User: How does this minibinder start out against a Cyanovirin-N domain-containing protein from Colletotrichum?

Target: MIFRDIKVLGHFVVLCSVLNHASGQQQVSQLVQREPSVQPREFLLSCVDWGTLKDAKYNMAAYCRTTTGNWTWSVLDLNHCLVNNNGTLIAQDEGYFFLTADSCSSDNATTSWANYKCSTKAIERSGGNIDHDIDLNGVVGNDNGTLVCGSHAYKGRVLSQEQVHWSKDGIVVS

Starting binder: QTLKRLRRQQAVRVAKEYYPQMEDAALAGAGPGPDPGADPSSPPFISDDTAFEIKEMYQALLAQ

Predicted complex (target, then binder):
């Protein structure tokens, strides 16, 4: 039956060639986007110099761009962002993962992902701690220069430049 | 008995300074807590040592 087979092939071919040609004007030259007021995730798009705090590894800091093109430091307590779900770190509002996660560390060696690893507890009687990584770039965003996370955009705390110091063991906030 | 109850109460009080809305067996449900991240009088962010102390105080009581 030509009608059935032609209809399927015809719609596919016509849609691909006609729509691409008719709507295919030069959109590439219009890719200059306004900075959004809130980035709920993907903080690496607009933040640099991120890391965890020395001796307070449940917290992170970063230097993030504002909507006006300025830059601000902020600190975010990840206990408002993450839960330990039976050994796996996942994004969850007010997860308080510190209760069952130890030995946390960050790795900022790449610019496309933000590795954060902890020794997490699974069900106590079925096993011990395991090391588990999460990419914080899938969890943490930027609200006009301040780190945020979660479905309610929990905001971190803005820091002055004088409050932030680098050490080999993490970021020091005074 | 009395000492165990006091140590458990202390662990809960310390944890509540940092996380007022955290649920536990002693305080079921959400109580009115300060707005997270907006209160300049909030305690500093939790240190690794403080987190460990809270976990040790609470877990020791659960083992008894």
């Amino acid at each position: 039956m030509i009608f059935r087979d032609i209809k399927v092939l015809g719609h596919f071919v016509v849609l691909c060639s006609v729509l691409n040609h008719a709507s295919g004007q030069q959109q590439v030259s219009q890719l200059v986007q306004r900075e959004p007021s809130v980035q709920p995730r993907e903080f690496l798009l607009s933040c640099v110099d991120w890391g965890t705090l020395k001796d307070a590894k449940y917290n992170m800091a970063a230097y993030c761009r504002t909507t006006t093109g300025n830059w601000t430091w902020s600190v975010l307590d990840l206990n408002h962002c993450l839960v330990n779900n039976n050994g796996t770190l996942i994004a969850q509002d007010e997860g308080y993962f510190f209760l069952t996660a130890d030995s946390c560390s960050s790795d900022n060696a790449t610019t496309s992902w933000a590795n954060y690893k902890c020794s997490t507890k699974a069900i106590e009687r079925s096993g011990g701690n395991i090391d588990h990584d999460i990419d914080l770039n899938g969890v943490v965003g930027n609200d006009n220069g301040t780190l945020v996370c979660g479905s309610h955009a929990y905001k971190g705390r803005v820091l002055s430049q004088e409050q932030v110091h680098w050490s080999k063991d993490g970021i020091v906030v005074s | 008995q009395t000492l165990k109850r006091l140590r458990r109460q202390q662990a809960v009080r310390v944890a509540k300074e940092y996380y007022p809305q955290m649920e536990d067996a002693a305080l079921a449900g959400a109580g009115p807590g300060p707005d997270p991240g907006a209160d300049p009088s909030s305690p500093p962010f939790i240190s690794d040592d403080t987190a460990f102390e809270i976990k040790e105080m609470y877990q020791a009581l659960l083992a008894q």

Expert: All structures and binding effects here are computed predictions, not laboratory measurements. Tyr19, in the binder's first helix, hydrogen-bonds to target Asp77 and Asn79. Phe45, in the connecting loop, rests against target Leu53, Val75 and Val173. From the second helix, Asp48 hydrogen-bonds to the backbone of target Asp55, Ala56 and Lys57, while Ala51, Ile54 and Lys55 gather around target Phe98.

User: What do Glu23His in the first helix and Phe45Tyr in the loop do?

Expert: The modelled interaction gets stronger, making this the baseline. Neither residue at 23 touches the target steadily. Tyr45 keeps an aromatic ring against target Leu53, Asn59 and Val173, trading Val75 and Arg157 for Ala56. The pose shifts, bringing binder Ala15 against target Leu99 and binder Lys16 against Tyr96. Neither edit can be credited alone.

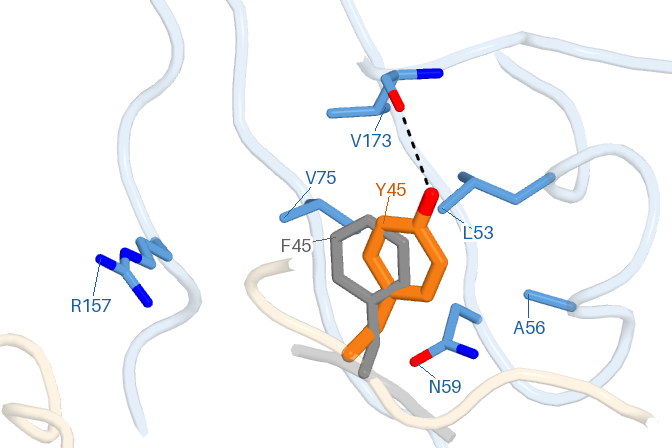
Phe45Tyr amid target Leu53, Ala56, Asn59 and Val173, with the old side chain gray, the new orange and the target blue. Dashes in these pictures mark polar contacts in a single prediction; the text counts only contacts that most of the models share.

User: And adding Leu27Ile, Ile46Val and Ala60Ser?

Expert: Again the modelled interaction strengthens, and all three carry forward. Helical positions 27 and 60 make no lasting contact, and loop residue 46 keeps its backbone hydrogen bond to target Asn59. A shifted pose may explain the gain: binder Tyr19 regains packing against target Asp77, and binder Asp48 escapes the like charge of target Asp55.

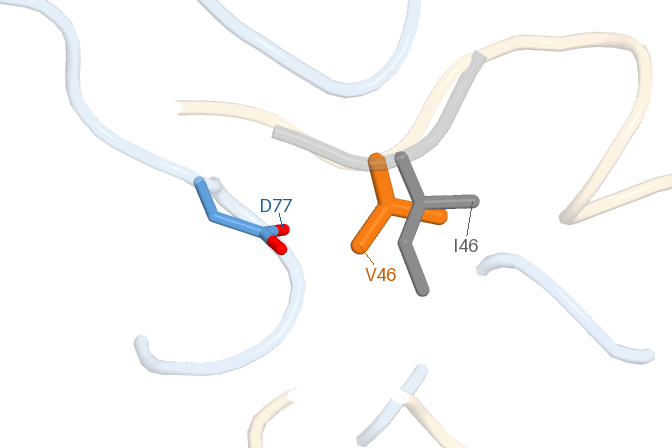
Ile46Val, with target Asp77.

User: What about Pro32Arg, Pro44Glu and Val46Trp, all in the loop?

Expert: They leave the modelled interaction far weaker, with no reliable placement. Pro32 only grazes the target in the baseline, but Pro44 lies against target Val75, Arg157, Leu159 and Val173. Glutamate may suit that largely nonpolar patch poorly, or tryptophan may crowd position 46.

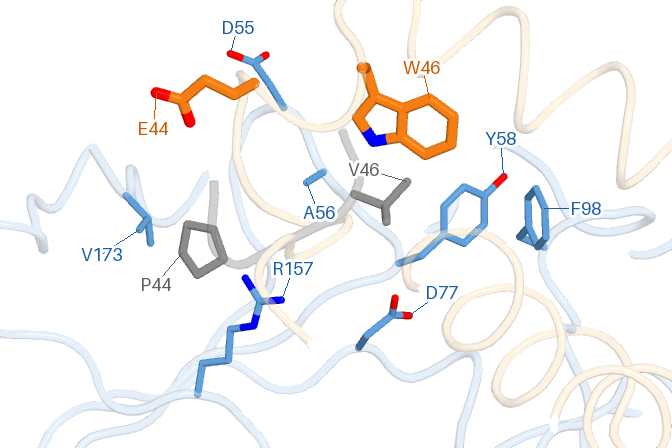
Val46Trp and Pro44Glu overlaid on the earlier pose, with target Tyr58, Phe98, Arg157 and Val173.

User: How do Val12Leu and Gln21Thr in the first helix fare with Val46Ala?

Expert: The modelled interaction weakens. Val12 nestles against target Leu99, whereas leucine only brushes it, perhaps a poorer fit of shape. Position 21 still has no steady partner, and Ala46 retains the backbone bond to target Asn59.

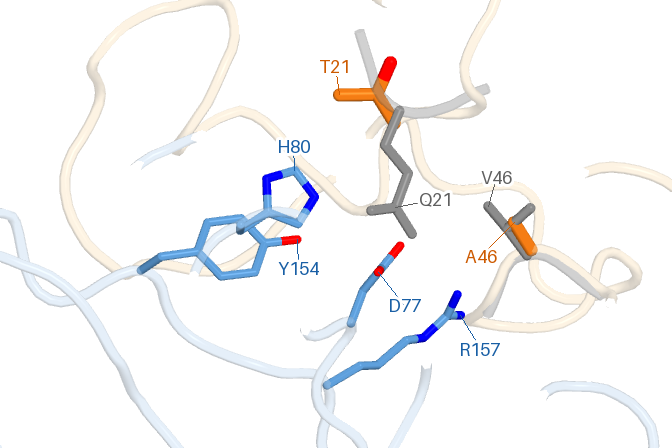
Val46Ala and Gln21Thr, with target Asp77, His80, Tyr154 and Arg157.

User: What happens with Gly31Lys alone?

Expert: A much weaker modelled interaction results, and the pose becomes uncertain. Gly31 has no regular target contact, so contacts don't explain it. The loop may need backbone angles that glycine reaches most easily.

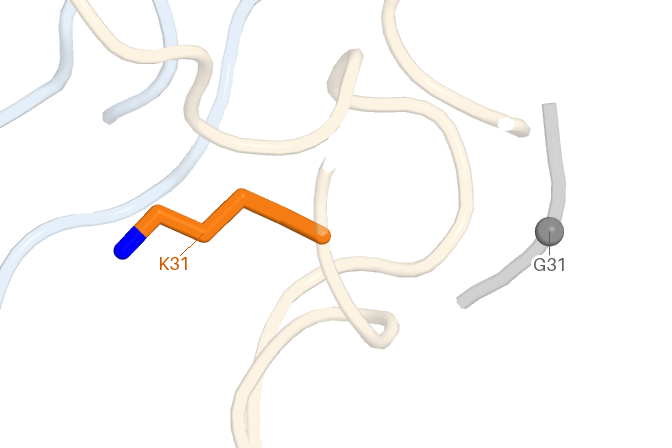
Gly31Lys overlaid on the earlier pose.

User: Suppose Tyr45Ala comes with Tyr58Arg and Gln59Phe in the second helix?

Expert: The modelled interaction is far weaker, with no dependable pose. In the baseline, Tyr45 covers target Leu53, Ala56, Asn59 and Val173 and hydrogen-bonds to Val173's backbone. Binder Tyr58 leans on target Leu99, while Gln59 has no steady partner. Losing both rings plausibly strips away nonpolar packing.

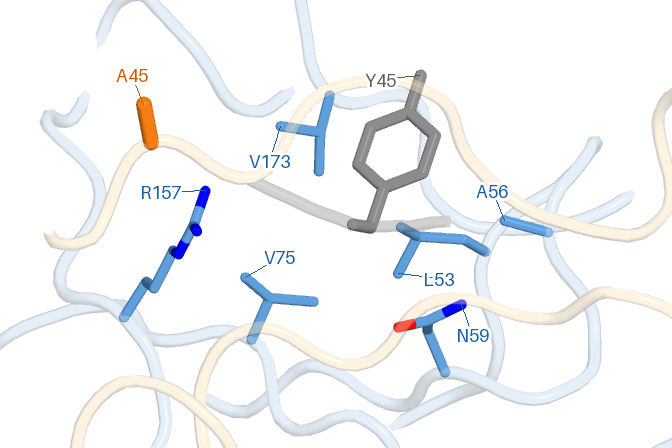
Tyr45Ala overlaid on the earlier pose, with target Leu53, Ala56, Asn59 and Val173.

User: And Tyr19Met with Ile54Ala, one in each helix?

Expert: This pair weakens the modelled interaction sharply, leaving the placement unresolved. Methionine cannot reproduce Tyr19's hydrogen bonds to target Asp77 and Asn79, or its flat ring against Tyr96 and Phe98. Alanine offers target Phe98 less surface than Ile54 does. Either loss could matter.

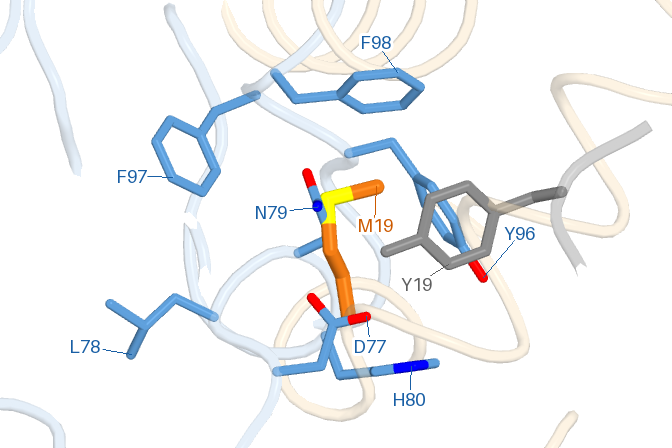
Tyr19Met overlaid on the earlier pose, with target Asp77, Asn79, Tyr96 and Phe98.

User: What does Lys16Val do in the first helix?

Expert: The modelled interaction is essentially unchanged, and the baseline keeps lysine. Valine loses the hydrogen bond to target Glu94's backbone but still meets Tyr96, suggesting that this bond contributes little.

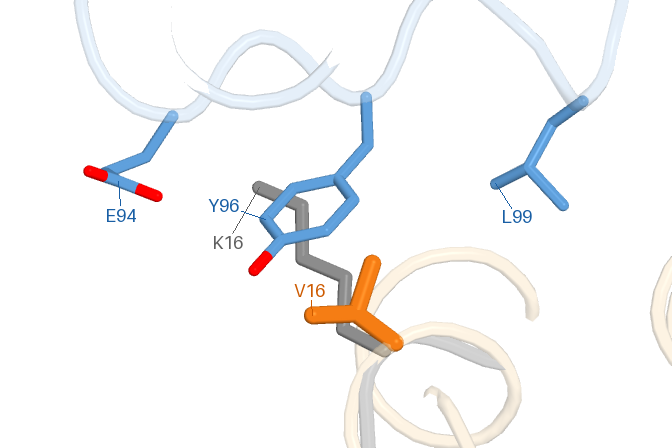
Lys16Val, with target Glu94, Tyr96 and Leu99.

User: How about Tyr19Arg with Asp35Trp in the loop?

Expert: Here the modelled interaction becomes much weaker, and no trustworthy pose emerges. Arginine could in principle pair with target Asp77, but may not replace Tyr19's ring against target Tyr96 and Phe98. Asp35 merely skims target Arg157, though a bulky tryptophan could disturb the loop.

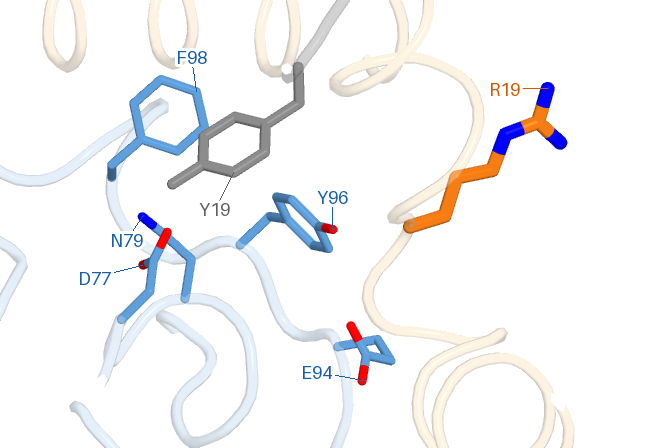
Tyr19Arg overlaid on the earlier pose, with target Asp77, Asn79, Tyr96 and Phe98.

User: And Ala51Arg in the second helix?

Expert: That single edit greatly weakens the modelled interaction, and the binder has no convincing placement. Ala51 tucks against target Tyr58 and Phe98, where a long, charged side chain probably lacks room.

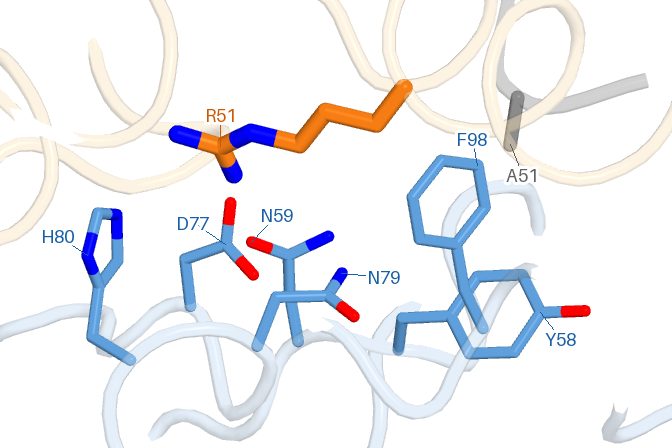
Ala51Arg overlaid on the earlier pose, with target Tyr58, Asn59 and Phe98.

User: What comes of Pro32Tyr and Tyr45Phe in the loop?

Expert: The modelled interaction ends up far weaker. Phe45 keeps target Leu53, Ala56 and Val173 but loses Asn59 and the hydrogen bond to Val173's backbone. Tyr32 loses proline's faint touch on target Lys155, and binder Asp48 again approaches target Asp55. The missing hydroxyl may matter, but so may the proline.

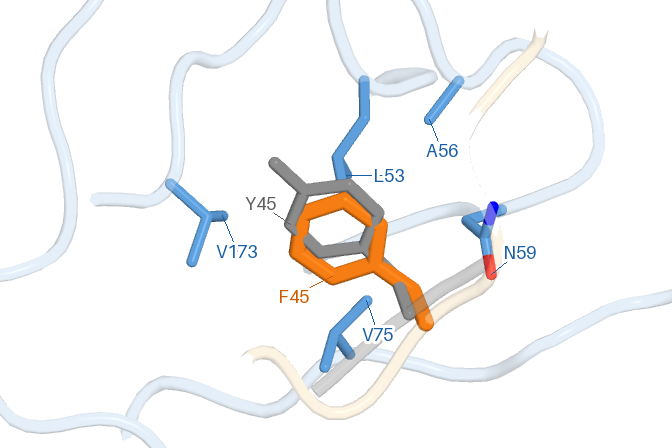
Tyr45Phe, with target Leu53, Ala56, Asn59 and Val173.

User: What if Tyr45Phe accompanies Ala51Leu instead?

Expert: The drop in the modelled interaction is again large. Phe45 loses the same contacts. Leu51 still meets target Tyr58 and Phe98, but the pose shifts, parting binder Val12 from target Leu99 and binder Val46 from Asn59. Leucine's bulk may push the helix away.

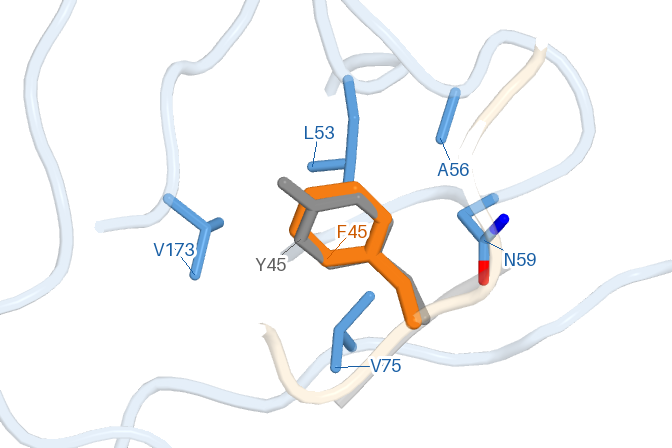
Tyr45Phe in this variant, with target Leu53, Ala56, Val75 and Val173.

User: How do Ala15Ser in the first helix and Pro32Asn in the loop turn out?

Expert: They give a much weaker modelled interaction, without a credible pose. Serine puts a polar group where Ala15 meets nonpolar target Leu99. Pro32 hardly reaches target Lys155, so any role it has is more likely in shaping the loop.

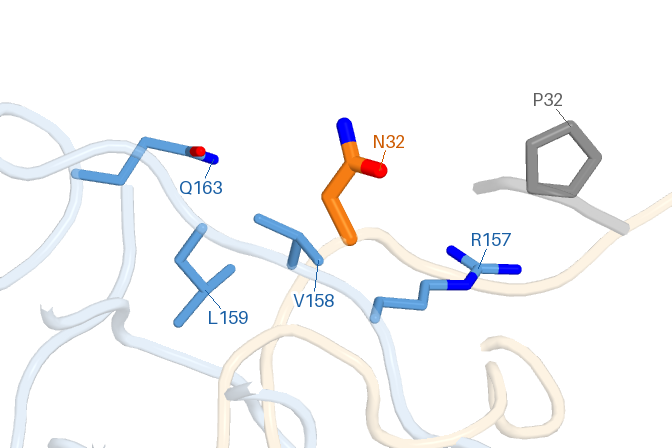
Pro32Asn overlaid on the earlier pose, with target Arg157, Val158, Leu159 and Gln163.

User: And the loop edits Pro34Leu and Asp35Ala?

Expert: The modelled interaction gets weaker. Pro34 rests on target Arg157 and Asp35 grazes it, but neither replacement holds a contact. Binder Tyr45 also leaves target Asn59, suggesting the effect spreads along the loop.

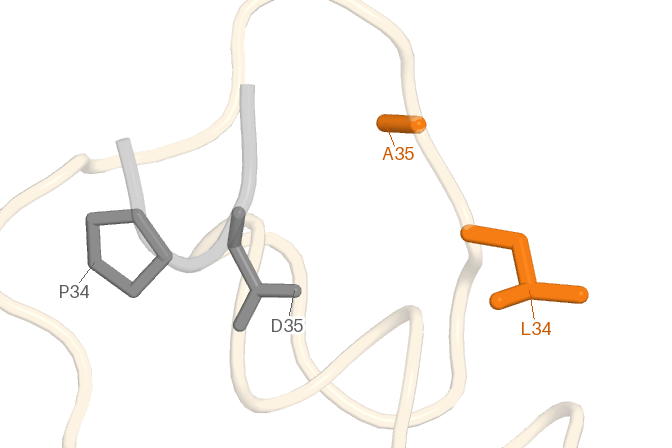
Pro34Leu and Asp35Ala, with the old binder overlaid on the new pose.

User: What about Gly31Glu, Pro34Lys and Asp35Arg in that stretch?

Expert: Weaker is the result for the modelled interaction. Glu31 gains a salt bridge to target Arg157, but Lys34 and Arg35 lose touch with that arginine, possibly through charge repulsion. Binder Tyr45 and Val46 both lose target Asn59. The salt bridge apparently cannot compensate.

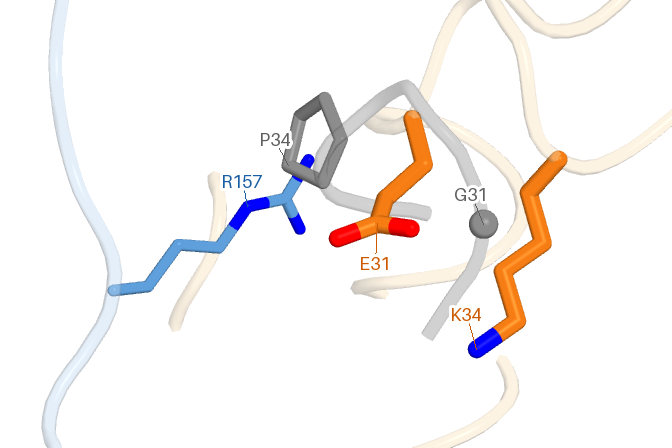
Pro34Lys and Gly31Glu near target Arg157, with the old binder overlaid on the new pose.

User: And Pro20Arg in the first helix?

Expert: The modelled interaction grows stronger, and this becomes the baseline. Pro20 has no steady contact, and Arg20 only brushes target Tyr96. The pose shifts, however: binder His23 meets target Asp77, and binder Ile27 lies against target Arg157 and hydrogen-bonds to it through its backbone. Binder Tyr45 and Val46 let go of target Asn59. Removing proline may let the helix settle differently.

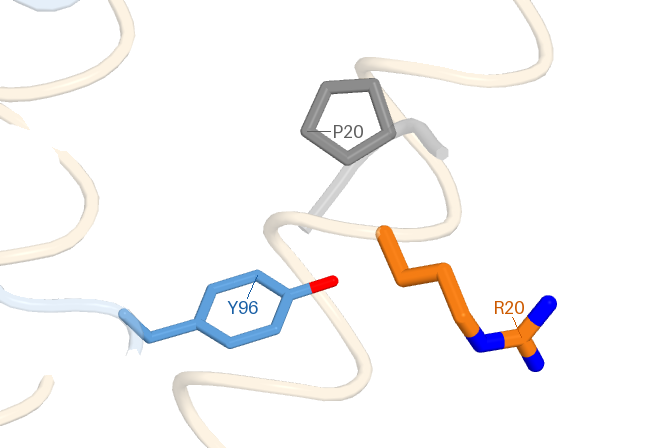
Pro20Arg, with target Tyr96.

User: Which design is best overall?

Expert: That variant, which carries Pro20Arg, Glu23His, Leu27Ile, Phe45Tyr, Ile46Val and Ala60Ser. Its modelled interaction is far stronger than the starting design's, and its interface is confidently predicted.

Final binder: QTLKRLRRQQAVRVAKEYYRQMHDAAIAGAGPGPDPGADPSSPPYVSDDTAFEIKEMYQSLLAQ

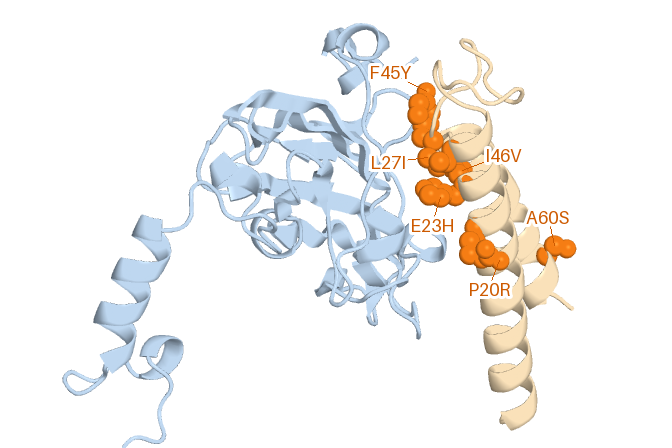
The final complex, with the target pale blue, the binder pale orange and side chains differing from the start as orange spheres.

User: So what does this target want from a binder?

Expert: The predictions favor nonpolar cover for target Tyr96, Phe98 and Leu99, edged with hydrogen bonds. On the binder, that means Tyr19 reaching target Asp77 and Asn79, a small alanine at 51, and Val12, Ala15, Ile54 and Tyr58 supplying packing. Tyrosine is favored at binder position 45, against target Leu53 and Val173. Binder Asp48 hydrogen-bonds to the backbone around target Ala56, and binder Lys55 forms a salt bridge with target Asp102, though no variant tests either.

Binder position 16 tolerates valine, and 20 does better with arginine than proline. The predictions argue against arginine at 51 and lysine at 31. Less certainly, because those edits come in groups, they disfavor replacing Tyr19, Tyr45 or the loop prolines at 32, 34 and 44.